User: The target is a CBS domain-containing protein from Chloroflexota: MKLELVKNWMTHDVITITPETTLPEAHKLMADYRIRRLPVVKNGHLVGIVTRGDIRGAEASDATSLSVWELNYLLSNLKIKEIMTHHPIVISQEANIDEAAQLMLENKISGLPVVDYHGELVGIITESDIFRIVVQAWREVSADNVM

The starting antibody Fv, numbered sequentially along each chain, is: VH: EVQLVQSGPELKKPGASVKVSCKASGYTFTDYKLNWVRQAPGQGLEWMGWIRADTGEPTYADDFKGRFVFSLDTSVSTAYLQISSLKAEDTAVYYCERGGDADNWGQGTLVTVSS VL: DIQVTQSPSSLSASVGDRVTITCITSTDEYYILNWYQQKPGKVPKLLISGATTLQPGVPSRFSGSGSGTDFTLTISSLQPEDVATYYCLQTNPDAYTFGQGTKVEIK

A model of the two together, with the target as the first chain:
């Protein structure tokens, strides 16, 4: 097995939001880009993460006794900083992939924001990235055997 | 290898200006911001701010808003710190430091301000 | 306004002693707390990132602990080469803040 660094397999161009992004804006971004999680960034630094489940949970909790107009007003003004995970589990871009996989397994999460040692967001790595590494490793073994 | 090489020591009179350079090599300059850190003689480290190498946009610590200007020239992978209206209390070593995946500091530039 | 209070400002200890340095921050809304070592006449060196992560090449006698607003750097058995000034750094999205430093000397 070849040790690989997170920075070599992470997605570098991450779609992000700010703490001041509204819930409808975040929901629309997730729908438009077909993504399930958004890192929340302030001045380049990772300050939180929000998932599609977080958004759906927040929408459900507000829906009970309000008129349609009152509900729309509240949701339109609800900011991501009020519902986001404030201290997400992260990984260094210099970490090995096996460490990323272990964090995902131990914490039952499918993606990790990748940060530098100052806490700036530099990427995201997912279970799909782990699977791409595995597929590439099997292709290299297969290519060596085909000869 | 990553290197940050700063300009040499400066001796200035009060009221003058100085421009310290920090030339980067060994990495893609626009991928990382550069921090500036001050250390007066016998004193602790002070974060002055950063400049984003991808946009050229500076952020200054509160105590460094005014006479301190960060800039860069991406064509030569170099960041600059300019200090105007120099005061005796500006006498210090000035470091550039790359954020990111490694701990990289320039060697420091001593700026001495004396009458 | 973010403040980082580091203590003690200096200490003197014997070789082999356990040394602790603390940083207390005015907010828990930072993302990363780091520890740096600066030997006389040298540039600062990152020892510990993210409160607890020991950097490559740093001796295992160094360790970091803490969370929230209270953080500790520990040297389990002080050695002569550990004479230096130690700084914590809190990296917040709006500003980075160094502690004032702790000068460590050998008796």
């Amino acid at each position: 097995m070849k040790l690989e660094l997170v920075k070599n397999w992470m997605t570098h161009d991450v779609i992000t939001i700010t703490p001041e992004t509204t819930l409808p804006e975040a929901h629309k971004l997730m729908a438009d880009y077909r993504i399930r999680r958004l890192p929340v960034v302030k001045n380049g630094h990772l300050v939180g993460i929000v998932t599609r489940g977080d958004i759906r949970g927040a929408e459900a909790s507000d829906a009970t006794s309000l008129s349609v107009w009152e509900l729309n007003y509240l949701l339109s003004n609800l900011k991501i900083k009020e519902i986001m995970t404030h201290h997400p589990i992260v990984i260094s871009q210099e970490a090995n992939i096996d460490e990323a996989a272990q964090l995902m397994l131990e914490n039952k999460i499918s993606g990790l924001p990748v940060v530098d040692y100052h806490g700036e967001l530099v990427g995201i790595i997912t279970e799909s990235d782990i699977f791409r590494i595995v597929v590439q490793a099997w292709r290299e073994v297969s290519a060596d055997n085909v000869m | 290898e990553v290197q940050l090489v700063q300009s040499g020591p400066e001796l200035k009179k009060p009221g003058a200006s100085v421009k310290v350079s920090c030339k980067a090599s060994g990495y893609t300059f626009t991928d990382y911001k550069l921090n500036w850190v001050r250390q007066a003689p016998g004193q602790g480290l002070e974060w002055m701010g950063w400049i984003r190498a991808d946009t050229g946009e500076p952020t200054y610590a509160d105590d460094f808003k005014g006479r301190f200007v960060f800039s860069l020239d991406t064509s030569v992978s170099t960041a600059y710190l300019q200090i105007s209206s120099l005061k005796a209390e500006d006498t210090a070593v000035y470091y550039c430091e790359r954020g990111g995946d490694a701990d990289n500091w320039g060697q420091g530039t001593l700026v001495t301000v004396s009458s | 306004d973010i403040q980082v209070t580091q203590s003690p400002s200096s200490l003197s200890a014997s070789v082999g002693d356990r040394v602790t340095i603390t940083c207390i921050t005015s907010t828990d809304e930072y993302y990363i707390l780091n520890w740096y070592q600066q030997k006389p006449g040298k540039v600062p060196k990152l020892l510990i990132s993210g409160a607890t992560t020991l950097q490559p090449g740093v001796p295992s006698r160094f360790s970091g602990s803490g969370s929230g607003t209270d953080f500790t750097l520990t040297i389990s058995s002080l050695q002569p080469e550990d004479v230096a000034t130690y700084y914590c750094l809190q990296t917040n999205p709006d500003a980075y803040t160094f502690g004032q430093g702790t000068k460590v000397e050998i008796k």

Reply: All structures and binding effects here are computed predictions, not measurements.

User: Is light-chain L89M better, worse or a tie?

Reply: A predicted tie. Leucine and methionine at this CDR-L3 position both only graze target His118, so the template stays.

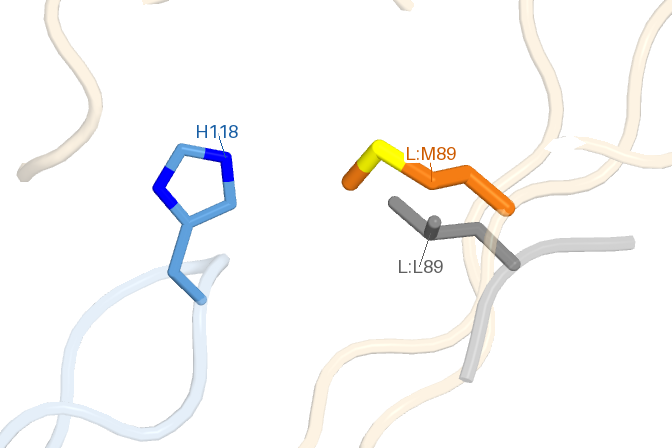
Light-chain L89M beside target His118, with the old side chain gray, the new one orange and the target blue. Throughout, dashed lines are the polar contacts of just the one model drawn; only those that persist from model to model count as bonds in the text.

User: Does light-chain Y31H bind tighter or looser than the template?

Reply: Neither; predicted affinity is about equal. Tyr31 in CDR-L1 rests against target Leu46, while histidine finds no steady partner. That contact seems dispensable, and the template is unchanged.

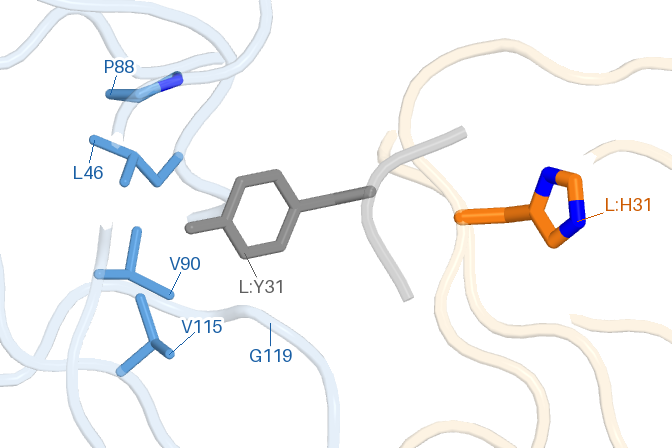
Light-chain Y31H with target Leu46, Pro88 and Val90.

User: Does heavy-chain G99P hold the target more firmly?

Reply: No, less firmly in the prediction. Gly99 in CDR-H3 brushes target Asp116, Tyr117 and His118, and with proline the antibody cannot be placed confidently. The loop may need glycine's backbone freedom, and Gly99 stays.

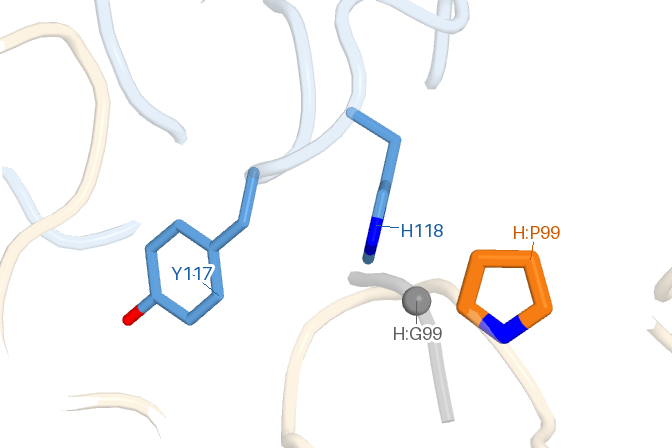
Heavy-chain G99P with target Tyr117 and His118.

User: Should I expect light-chain I32F to boost binding?

Reply: Yes, a boost is predicted. Ile32 in CDR-L1 lies against target His118 and Gly119. Phenylalanine keeps both and adds target Val115 and Tyr117, while light-chain Tyr31 gains contact with target His87. The broad ring probably covers this surface more fully. This candidate becomes the template.

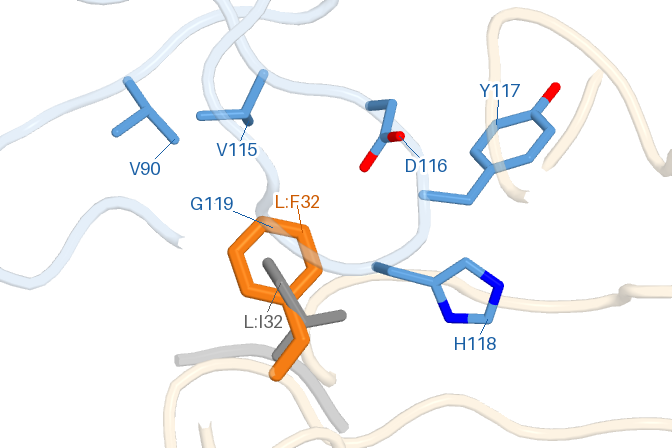
Light-chain I32F with target Val115, Tyr117, His118 and Gly119.

User: Is heavy-chain D31K with light-chain P93A better, worse or a tie?

Reply: Better, by prediction, and both enter the template. Heavy-chain position 31 in CDR-H1 has no steady target contact before or after. In CDR-L3, Ala93 keeps proline's packing with target Lys42 and His45 and its backbone hydrogen bond to target Asn43, but loses target Val47. These contacts do not explain the gain, and neither mutation can be credited alone.

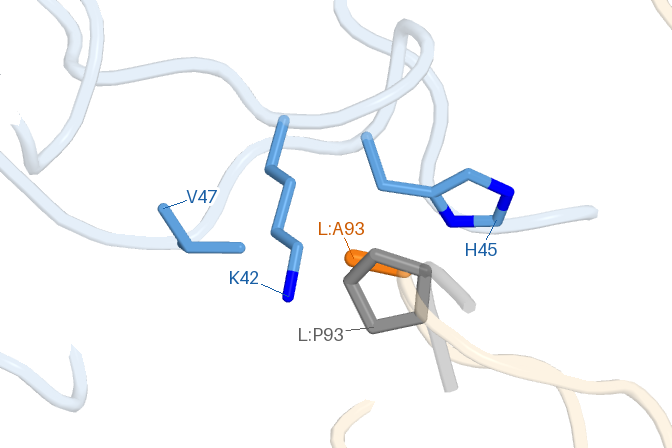
Light-chain P93A with target Lys42, His45 and Val47.

User: Is heavy-chain D101F with light-chain E29N tighter or looser?

Reply: Far looser, as modelled, so both are dropped. Asp101 in CDR-H3 skims target Gln93, Glu94 and Tyr117, and Glu29 in CDR-L1 skims target His87. The candidate has no reliable binding geometry. Phenylalanine may suit those polar surroundings poorly, but the two effects cannot be separated.

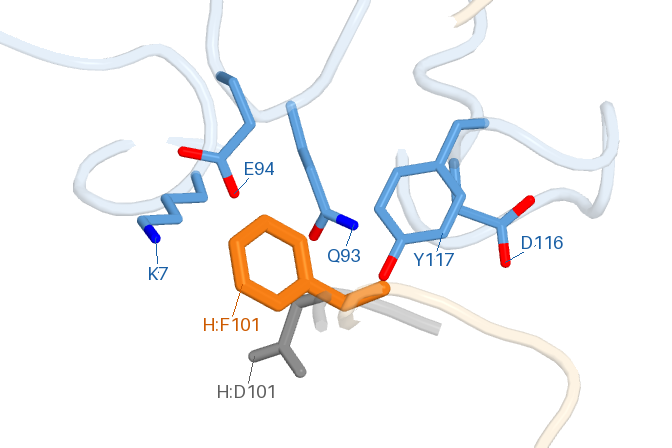
Heavy-chain D101F laid onto the template's pose, with target Lys7, Gln93 and Glu94.

User: Do heavy-chain G100S and D103Y with light-chain Y96R give a firmer hold?

Reply: No, the predicted hold is far weaker. In CDR-H3, Ser100 loses glycine's backbone hydrogen bond to target Asp116, and Tyr103 loses aspartate's faint contact with target Tyr117. In CDR-L3, Arg96 still meets target His118 and gains a salt bridge to target Glu120, but gives up tyrosine's hydrogen bond and packing with target His45. Heavy-chain Lys33 also loses its bond to that histidine. The losses apparently outweigh the gains, though no single mutation can be blamed. The template stands.

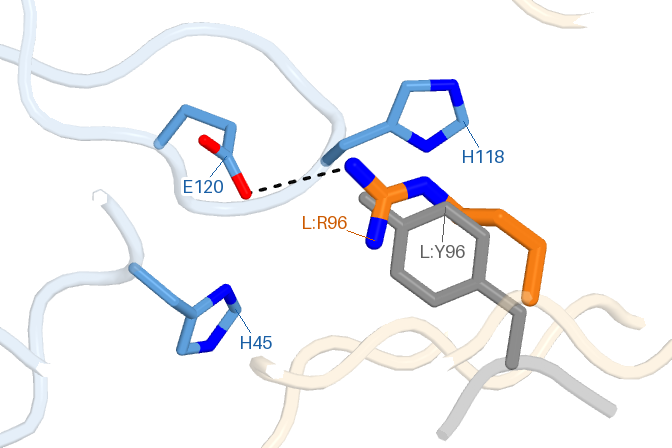
Light-chain Y96R with target His45, His118 and Glu120.

User: Should light-chain Y31H boost binding on the current template?

Reply: No, expect no real change. Neither residue holds a steady target contact here. Light-chain Tyr30 gains a hydrogen bond to the backbone of target Pro88, and light-chain Phe32 trades target His118 for Val90. Tyr31 stays.

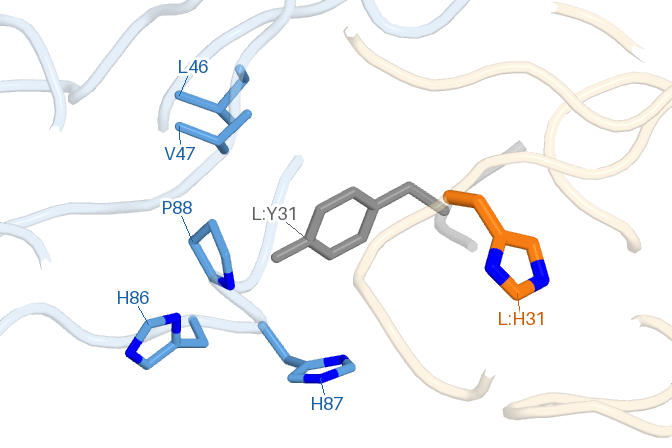
Light-chain Y31H with target Leu46, His87 and Pro88.

User: How does heavy-chain K33S rate: better, worse or a tie?

Reply: A computed tie. Lys33 in CDR-H1 forms a salt bridge with target Glu120 and hydrogen bonds to target His45 and the Asn43 backbone. Serine makes only a hydrogen bond to Glu120, while heavy-chain Trp50 gains contact with target His45, perhaps compensating. The positive charge seems optional, but the template keeps lysine.

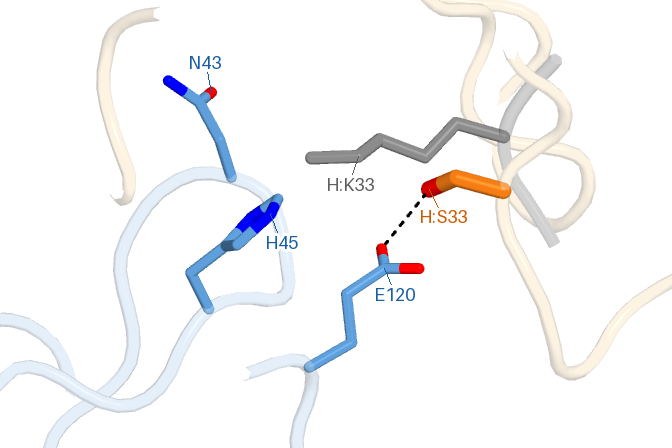
Heavy-chain K33S with target Asn43, His45 and Glu120.

User: Do light-chain E29D and D94W make binding tighter or looser?

Reply: Much looser, by prediction. Glu29 in CDR-L1 only grazes target His87, whereas Asp94 in CDR-L3 forms a salt bridge with target Lys42. No trustworthy complex emerges for the candidate. Replacing that charge with a bulky ring is a plausible cause, though it is not isolated. Neither mutation is kept.

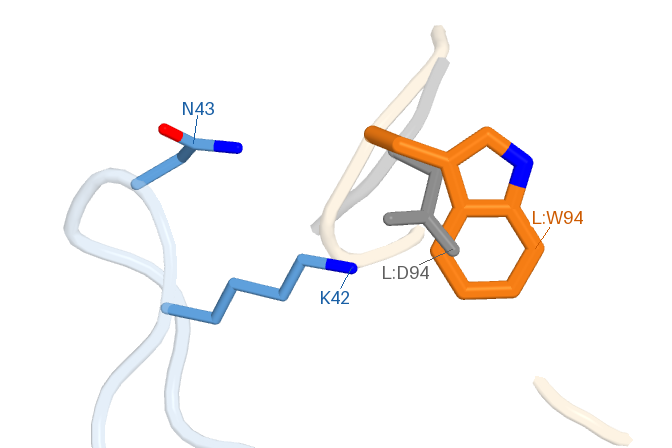
Light-chain D94W laid onto the template's pose, with target Lys42 and Asn43.

User: Does light-chain N34F leave the target more firmly bound?

Reply: No, far less firmly in the prediction. Asn34 in CDR-L1 hydrogen-bonds to the backbone of target Tyr117. Phenylalanine cannot make that bond and may crowd the site, although the candidate's placement is uncertain. Asn34 stays.

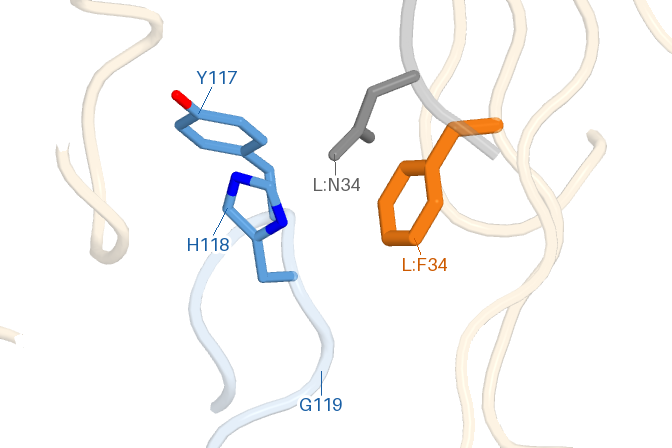
Light-chain N34F with target Tyr117, His118 and Gly119.

User: Should I expect a boost from light-chain F32D?

Reply: No, expect a steep decline. Phe32 covers target Val115, His118 and Gly119, and with aspartate there is no dependable pose. A short, charged group probably fails to replace the nonpolar packing that isoleucine offers and phenylalanine extends. Phe32 stays.

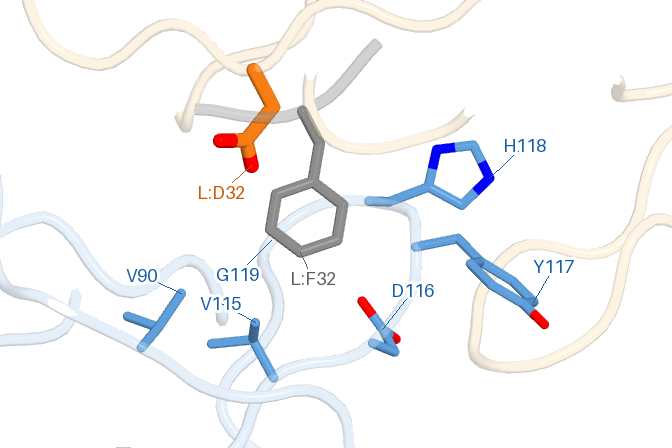
Light-chain F32D with target Val115, His118 and Gly119.

User: Are light-chain N34G and Y96R together better, worse or a tie?

Reply: Far worse, as predicted. The pair removes the side chains that hydrogen-bond to the target's Tyr117 backbone and His45, and the complex cannot be modelled confidently. Either loss could matter, and the template is unchanged.

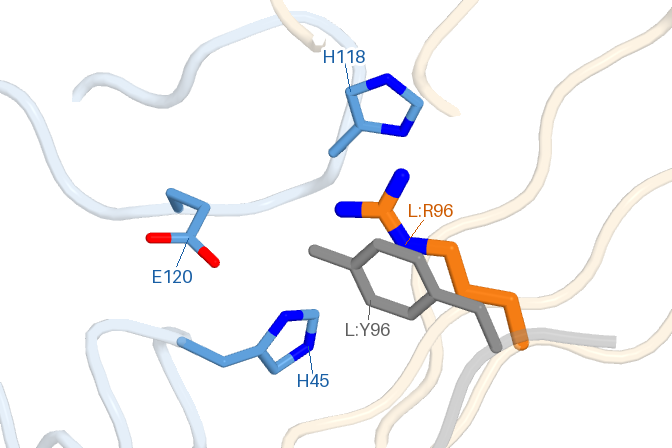
Light-chain Y96R with target His45, His118 and Glu120.

User: Is light-chain Y96Q alone tighter or looser?

Reply: Far looser, as computed. Tyr96 hydrogen-bonds to target His45 and lies against both it and target His118, while the glutamine candidate has no settled placement. Glutamine can also form hydrogen bonds, so the ring's shape and reach probably matter, which fits both arginine candidates too. Tyr96 stays.

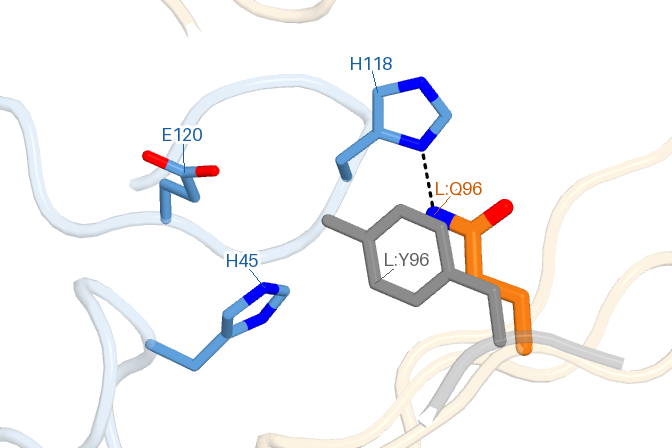
Light-chain Y96Q with target His45, His118 and Glu120.

User: Does heavy-chain W50Y with light-chain L89T grip more firmly?

Reply: No, the modelled grip is far weaker, and both are discarded. Trp50 in CDR-H2 leans on target Asn43, while Leu89 in CDR-L3 has no steady target contact. The smaller residues might disturb the support beneath the loops, but without a credible pose the cause remains open.

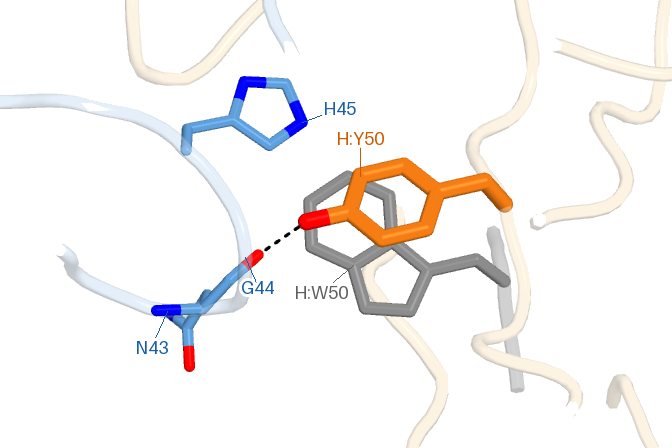
Heavy-chain W50Y with target Asn43, Gly44 and His45.

User: Is light-chain Y30F likely to boost binding?

Reply: Yes, a boost is expected. Tyr30 in CDR-L1 has no steady partner, but phenylalanine settles against target Leu46, Val47, His87 and Pro88, and light-chain Phe32 gains target Val90. Losing the hydroxyl probably lets the ring enter this largely nonpolar patch. Y30F joins the template.

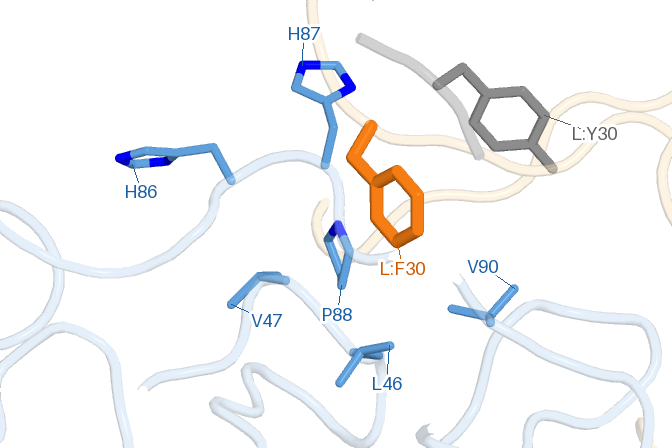
Light-chain Y30F with target Leu46, Val47, His87 and Pro88.

User: Are heavy-chain R98T and D103E with light-chain T53R better, worse or a tie?

Reply: Better, in the prediction. In CDR-L2, Thr53 has no steady target contact, whereas arginine reaches target Ser92 and Ala95 and forms a salt bridge with target Glu99. In CDR-H3, Arg98 only brushes target His118, while Thr98 makes a backbone hydrogen bond to target Tyr117. Glu103 rests against that tyrosine, where aspartate has no steady contact.

Heavy-chain Glu97 also gains a hydrogen bond to target Tyr117 as light-chain Gln55 lets go of it, and heavy-chain Gly100 and Asp101 gain bonds to target Gln93. The new charge pair and the rearranged loop contacts may both help, but the credit cannot be divided. All three mutations are kept.

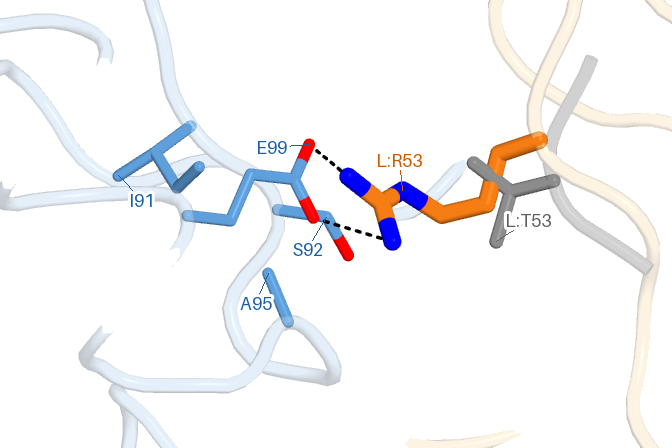
Light-chain T53R with target Ser92, Ala95 and Glu99.

User: Which design is best overall?

Reply: The current template, with heavy-chain D31K, R98T and D103E and light-chain Y30F, I32F, T53R and P93A. It is predicted to bind far better than the start, with a confidently modelled interface.

Its sequence is: VH: EVQLVQSGPELKKPGASVKVSCKASGYTFTKYKLNWVRQAPGQGLEWMGWIRADTGEPTYADDFKGRFVFSLDTSVSTAYLQISSLKAEDTAVYYCETGGDAENWGQGTLVTVSS VL: DIQVTQSPSSLSASVGDRVTITCITSTDEFYFLNWYQQKPGKVPKLLISGATRLQPGVPSRFSGSGSGTDFTLTISSLQPEDVATYYCLQTNADAYTFGQGTKVEIK

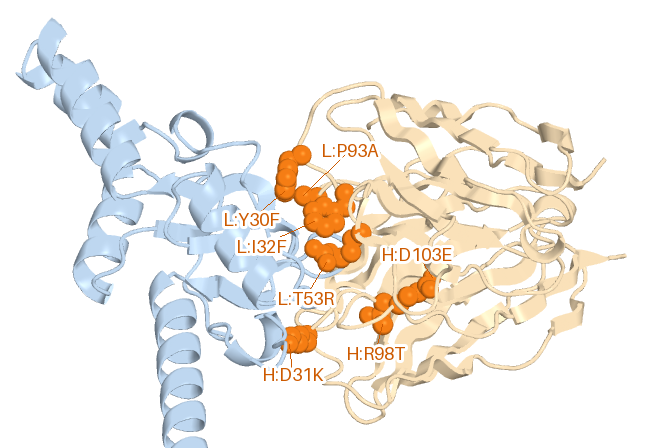
The final complex, with the target pale blue, the antibody pale orange and side chains that differ from the start as orange spheres.

User: What does this target want from a binder?

Reply: The predictions favor hydrogen bonds and aromatic packing around the target's Asp116 to Gly119 loop and His45. Single mutations make the clearest case for four light-chain positions: a nonpolar ring at 30 against target Leu46 and Pro88, another at 32 over target Val115 and His118, asparagine at 34 for the target's Tyr117 backbone, and tyrosine at 96 against target His45 and His118.

They also favor complementary charges, with light-chain Asp94 facing target Lys42 and light-chain Arg53 facing target Glu99, though that evidence comes from combined mutations. Light-chain position 31 tolerates histidine, light-chain 89 methionine and heavy-chain 33 serine.

The predictions argue against proline at heavy-chain 99 and, in the light chain, a negative charge at 32, a bulky ring at 34 or loss of the ring at 96. Less certainly, they disfavor large aromatics in place of heavy-chain Asp101 or light-chain Asp94.